Engineer: The target is a DUF5678 domain-containing protein from Planctomycetota: MNMQEFLKNRQQFCPDELAKYAGKFVAWSPDGSRILASDDDEFRLDATIKASGHDPADVLVSFVPYPDEVILGGGGIVE

The starting nanobody, numbered sequentially, is: QVQLVETGGGLVQAGGSLRLSCAASGNTSGIAFMGWYRQAPGKQRELVAAIDTEGETLYADSVQGRFTISRDNAKNAVYLQMNSLTPEDTAVYFCNAEKIRRTGRRYLNTYWGQGTQVTVSS

Analyst: All structures and binding effects here are predictions, not laboratory measurements.

Engineer: Which ranks higher, the parent sequence or Y107D in CDR3?

Analyst: Neither; predicted binding is equivalent. With an aromatic ring or an acid here, the binder has no reliable placement.

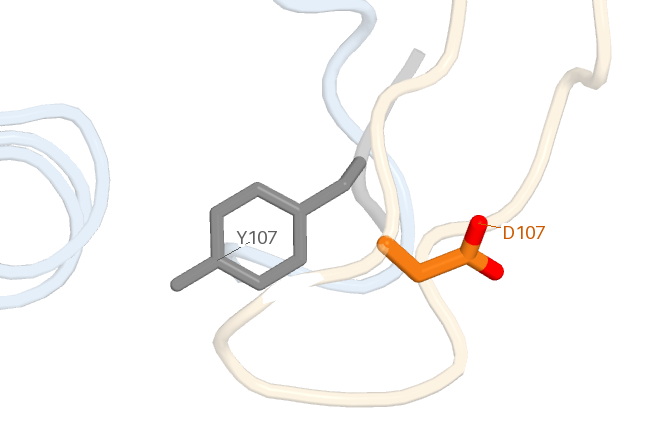
Y107D, with the old binder overlaid on the new pose, the old side chain gray and the new orange; target residues, blue in close-ups, are too distant to draw. In every panel, a dashed line is a polar contact in that particular model; the description keeps to bonds found in a majority of the models.

Engineer: Is E56Y/T57S/L108Y a stronger binder?

Analyst: No, it is predicted to be weaker. The pose stays uncertain, so contacts cannot tell us whether the CDR2 pair or the CDR3 substitution is responsible.

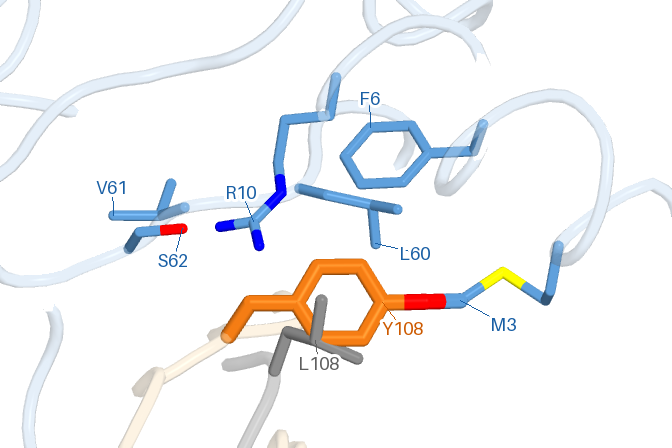
L108Y with target Phe6, Arg10 and Leu60.

Engineer: How does R105T in CDR3 affect affinity?

Analyst: There is no discernible predicted effect. Removing this positive charge leaves the pose unresolved.

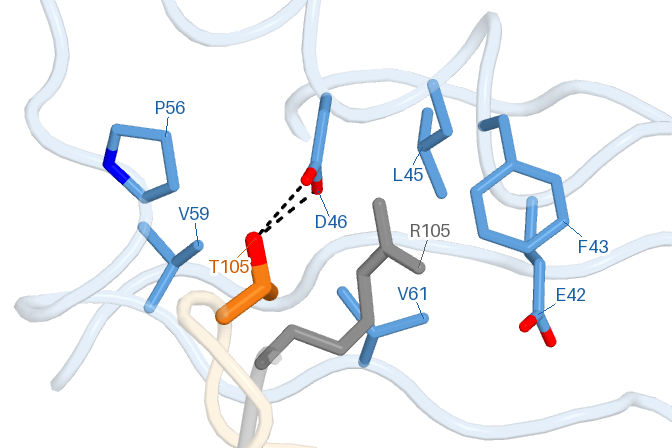
R105T with target Glu42, Asp46 and Val61.

Engineer: What is the consequence of R106I next door?

Analyst: Modelled binding is unaltered, again without a dependable pose. The starting nanobody remains the parent sequence.

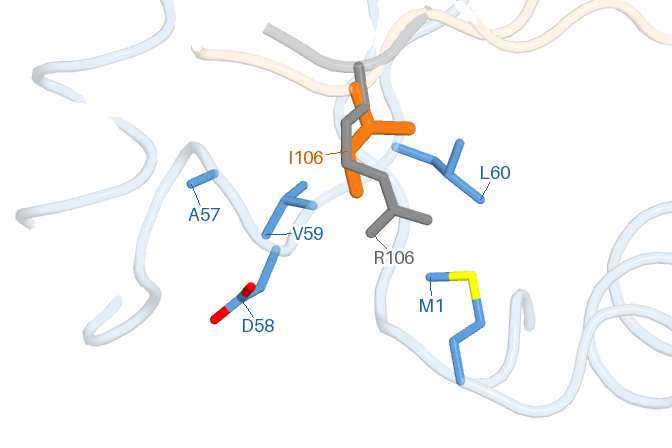
R106I with target Asp58, Val59 and Leu60.

Engineer: Does D52E in CDR2 strengthen or weaken the complex?

Analyst: Neither, by prediction. Lengthening the acid does not settle where the binder sits.

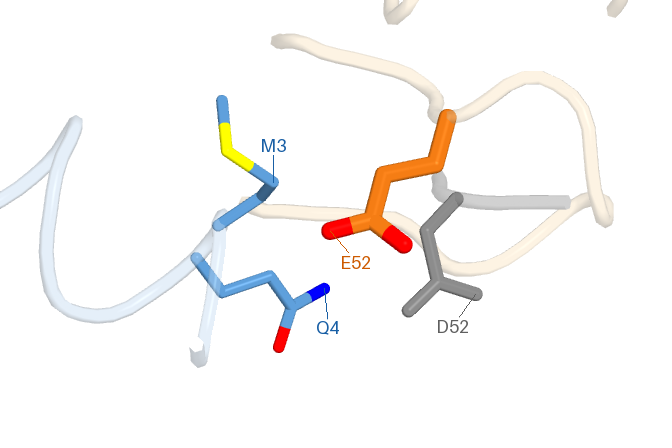
D52E with target Met3 and Gln4.

Engineer: With R106L, does the binder hold on differently?

Analyst: Yes, it is predicted to hold better, and this becomes the parent sequence. A credible pose emerges, with binder Leu106 against target Asp58 and Leu60 and its backbone hydrogen-bonded to that of target Val61. Isoleucine also removes the charge but brings no gain, so shape probably matters.

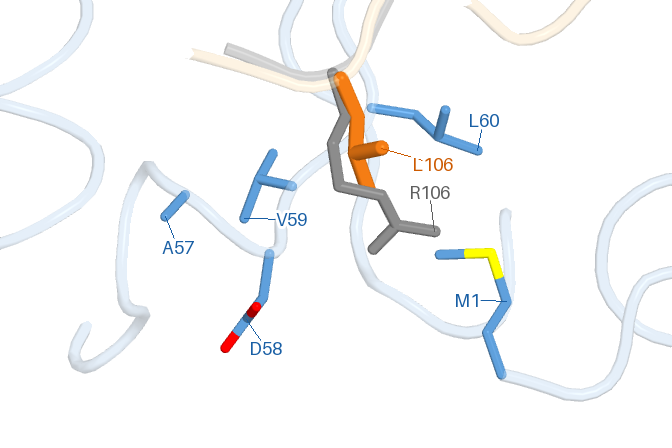
R106L with target Asp58, Val59 and Leu60.

Engineer: How does R102Y in CDR3 rank against that parent sequence?

Analyst: They are predicted to be equivalent, so binder Arg102 stays. It hydrogen-bonds to the backbone of target Ala57, whereas tyrosine finds no lasting partner. Binder Gln1 meanwhile meets target Glu79. The lost bond seems dispensable or compensated.

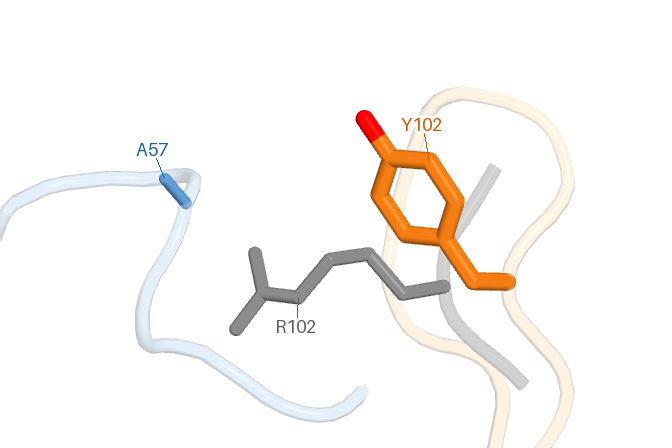
R102Y with target Ala57.

Engineer: Does F33L in CDR1 make a stronger binder?

Analyst: No, it is expected to bind about as well, and is set aside this round. Phenylalanine covers target Met3, Gln4 and Leu7; the smaller leucine reaches only Leu7. The pose shifts, and binder Thr110 gains a hydrogen bond to target Arg10.

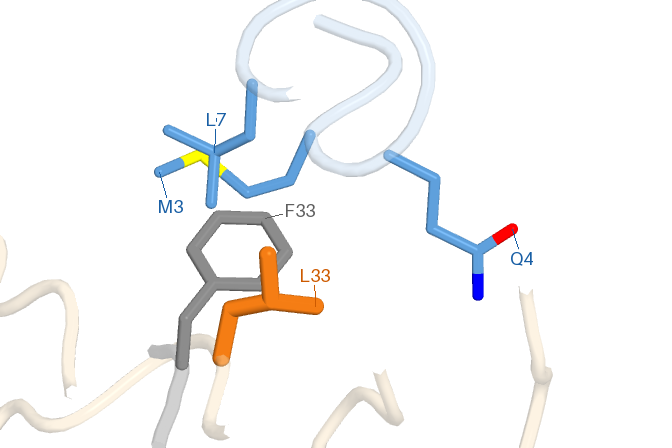
F33L with target Met3, Gln4 and Leu7.

Engineer: What does F33L/E56D/E98L do to affinity?

Analyst: Predicted affinity increases, and all three carry forward. In CDR3, binder Leu98 lies against target Arg10, replacing the glutamate's salt bridge. Binder Leu33 touches target Leu7 and Gln11, while binder Asp56 hydrogen-bonds to target Gln4, as the glutamate's backbone did.

The pose shifts, bringing binder Ala32 to target Leu7, and binder Tyr37 and Ala50 to target Gln11. Nonpolar packing may suit this helix, including the carbon stem of its arginine, but no single substitution can take the credit.

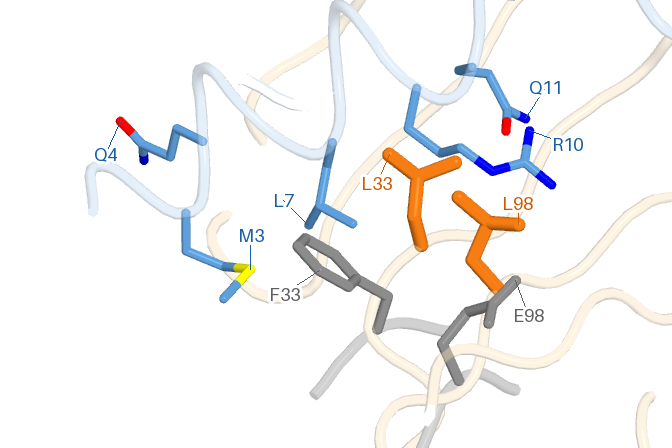
F33L/E98L with target Leu7, Arg10 and Gln11.

Engineer: Summarise the effect of T110D in CDR3.

Analyst: Binding is enhanced in the prediction, so it joins the parent sequence. A hydrogen bond to target Arg10 becomes a salt bridge, plausibly giving back the charge partner lost with E98L. Binder Leu58 gains packing with target Gln11 as binder Tyr37 and Ala50 lose theirs, and binder Leu33 leaves target Leu7.

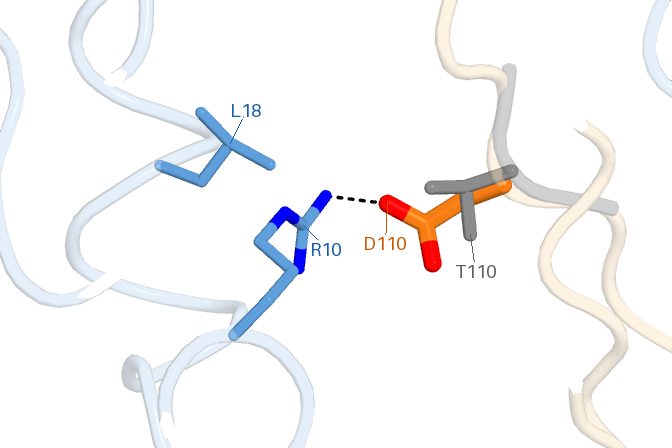
T110D with target Arg10 and Leu18.

Engineer: Does L33I strengthen or weaken the complex?

Analyst: It greatly weakens the modelled complex, so leucine stays. Isoleucine contacts target Met3 and Leu7 instead of Gln11, and binder Leu58 moves from target Gln11 to Lys8. Branching closer to the backbone may disturb the fit along this helix.

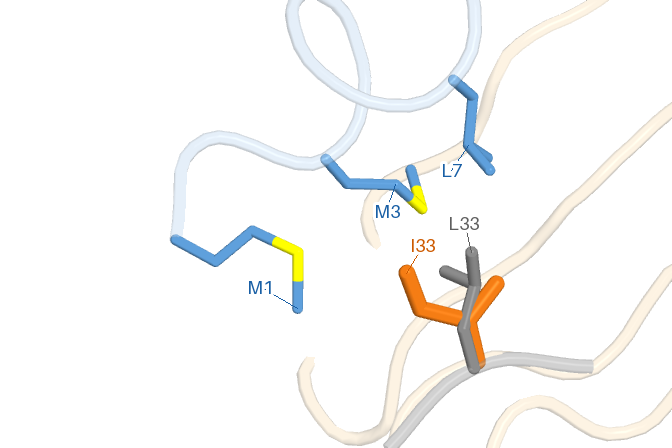
L33I with target Met1, Met3 and Leu7, the old binder overlaid on the new pose.

Engineer: Does swapping in L106W change the binder's hold?

Analyst: Not really; the predicted hold is similar, and leucine is retained. Tryptophan keeps the contact with target Leu60 and the backbone bond to Val61 but loses Asp58, while binder Ile100 also reaches target Leu60. The position apparently tolerates bulk without profiting from it.

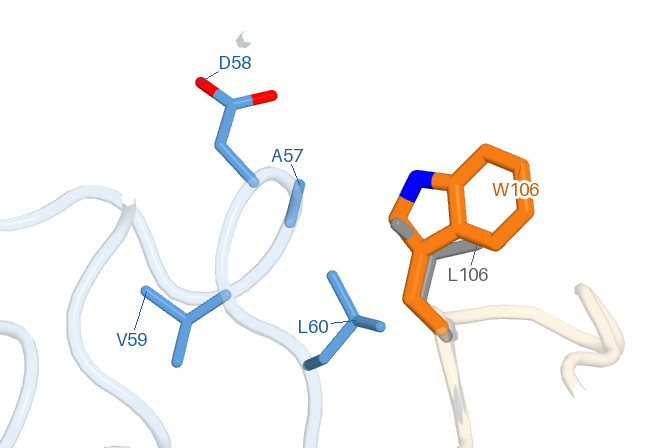
L106W with target Asp58, Val59 and Leu60.

Engineer: Which binds more strongly, L33F/D56E/D110T or the parent sequence?

Analyst: The parent sequence does, by prediction, and it stands. Binder Thr110 touches target Glu79 but offers target Arg10 only a hydrogen bond. Binder Glu56 merely grazes target Gln4, though binder Phe33 covers target Leu7 as well as Gln11. Hydrogen bonds from binder Arg45 and Arg105 to target Asp16 and Val59 also disappear. Given the T110D round, losing the salt bridge probably contributes.

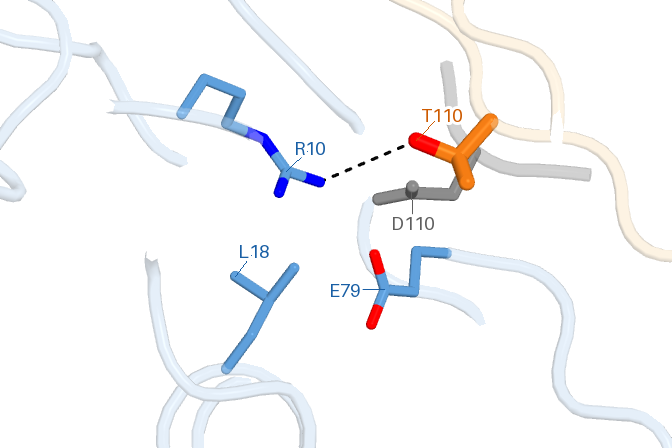
D110T with target Arg10, Leu18 and Glu79.

Engineer: Is the L98N variant stronger?

Analyst: No, it is predicted to be far weaker and is dropped. Leucine rests on target Arg10, whereas asparagine only brushes Leu7, Arg10 and Gln11. Binder Ala32, Asp56 and Leu58 also lose contacts along that helix. Asparagine is similar in size but polar, suggesting that this spot needs a hydrophobic surface.

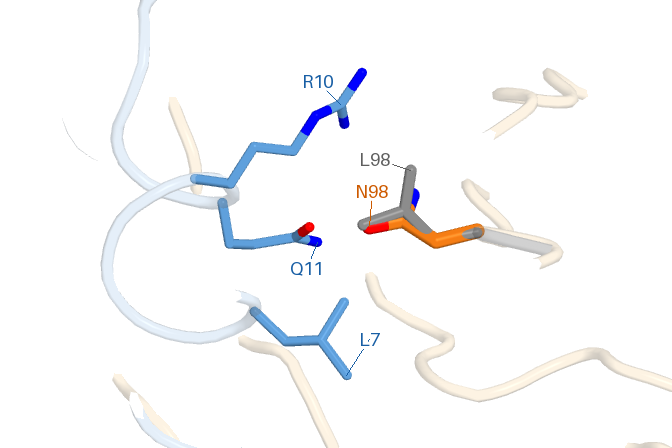
L98N with target Leu7, Arg10 and Gln11.

Engineer: Evaluate L98F/L106D/L108F for affinity.

Analyst: Computed affinity falls sharply, so the parent sequence stays. No trustworthy pose remains. The three leucines had covered target Phe6, Arg10, Asp58 and Leu60. The rings may crowd that surface, and the new acid may repel target Asp58, but these effects cannot be separated.

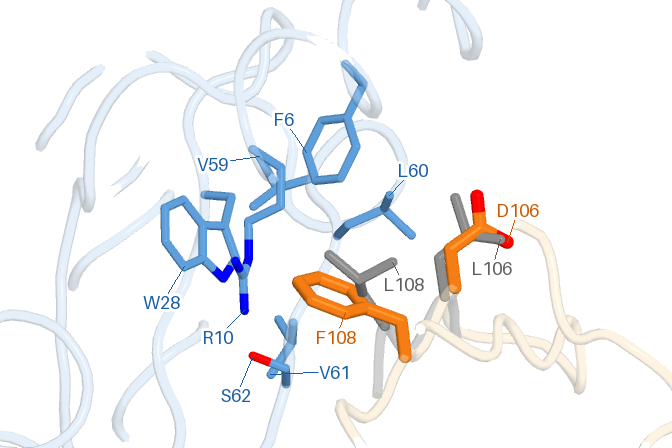
L106D/L108F with target Phe6, Arg10, Trp28 and Leu60.

Engineer: What does N109D in CDR3 mean for binding?

Analyst: Predicted binding is enhanced, and the substitution is kept. Neither asparagine nor aspartate touches the target consistently. Binder Tyr107 gains packing against target Val61, so the effect may be indirect, but the contacts give no clear explanation.

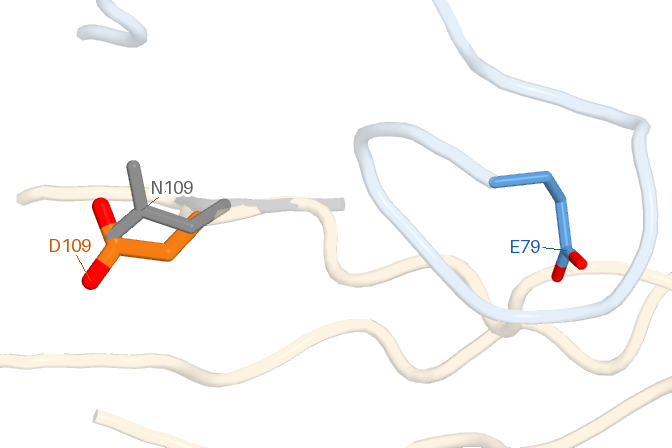
N109D with target Glu79.

Engineer: Does L58W/Y107S/L108W strengthen or weaken the complex?

Analyst: It severely weakens the predicted complex and is discarded. The binder can no longer be placed reliably. Serine removes the tyrosine side chain that met target Glu42 and Val61. The tryptophans may be too large for the leucine sites, one in CDR2 against target Gln11 and Gln12, the other against target Phe6, Arg10 and Leu60. Any of the three could be responsible.

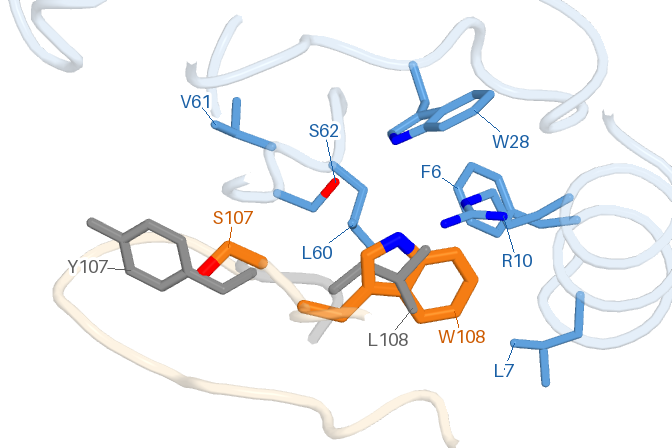
Y107S/L108W with target Phe6, Arg10, Leu60 and Val61.

Engineer: Which design is best overall?

Analyst: F33L/E56D/E98L/R106L/N109D/T110D, which has a confident interface and is predicted to bind far better than the start: QVQLVETGGGLVQAGGSLRLSCAASGNTSGIALMGWYRQAPGKQRELVAAIDTEGDTLYADSVQGRFTISRDNAKNAVYLQMNSLTPEDTAVYFCNALKIRRTGRLYLDDYWGQGTQVTVSS

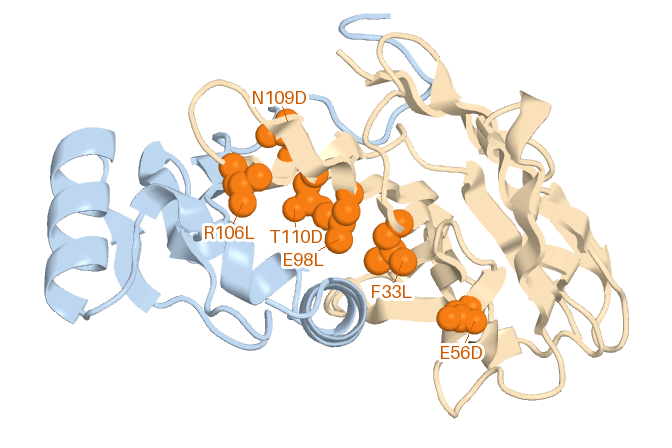
The final complex, with the target pale blue, the binder pale orange and side chains differing from the start as orange spheres.

Engineer: What does this target want from a binder?

Analyst: The predictions favor a CDR3 that pairs its backbone with target Val61 through binder Leu106 and Leu108, both side chains resting on target Leu60. Tryptophan also serves at binder position 106. Alongside, binder Arg105 forms salt bridges with target Glu42 and Asp46, and binder Tyr107 covers target Glu42 and Val61.

At target Arg10, they favor hydrophobic packing from binder Leu98 plus a salt bridge from binder Asp110. Binder Leu33, Leu47 and Leu58 gather around target Gln11, while framework Tyr37 and Trp112 meet target Pro15. Aspartate is preferred over asparagine at binder position 109, for unclear reasons.

They argue against isoleucine at binder position 33 and asparagine at 98. Every variant with an aromatic residue at binder position 108 also fares worse, though always in company with other substitutions, so that warning is less certain.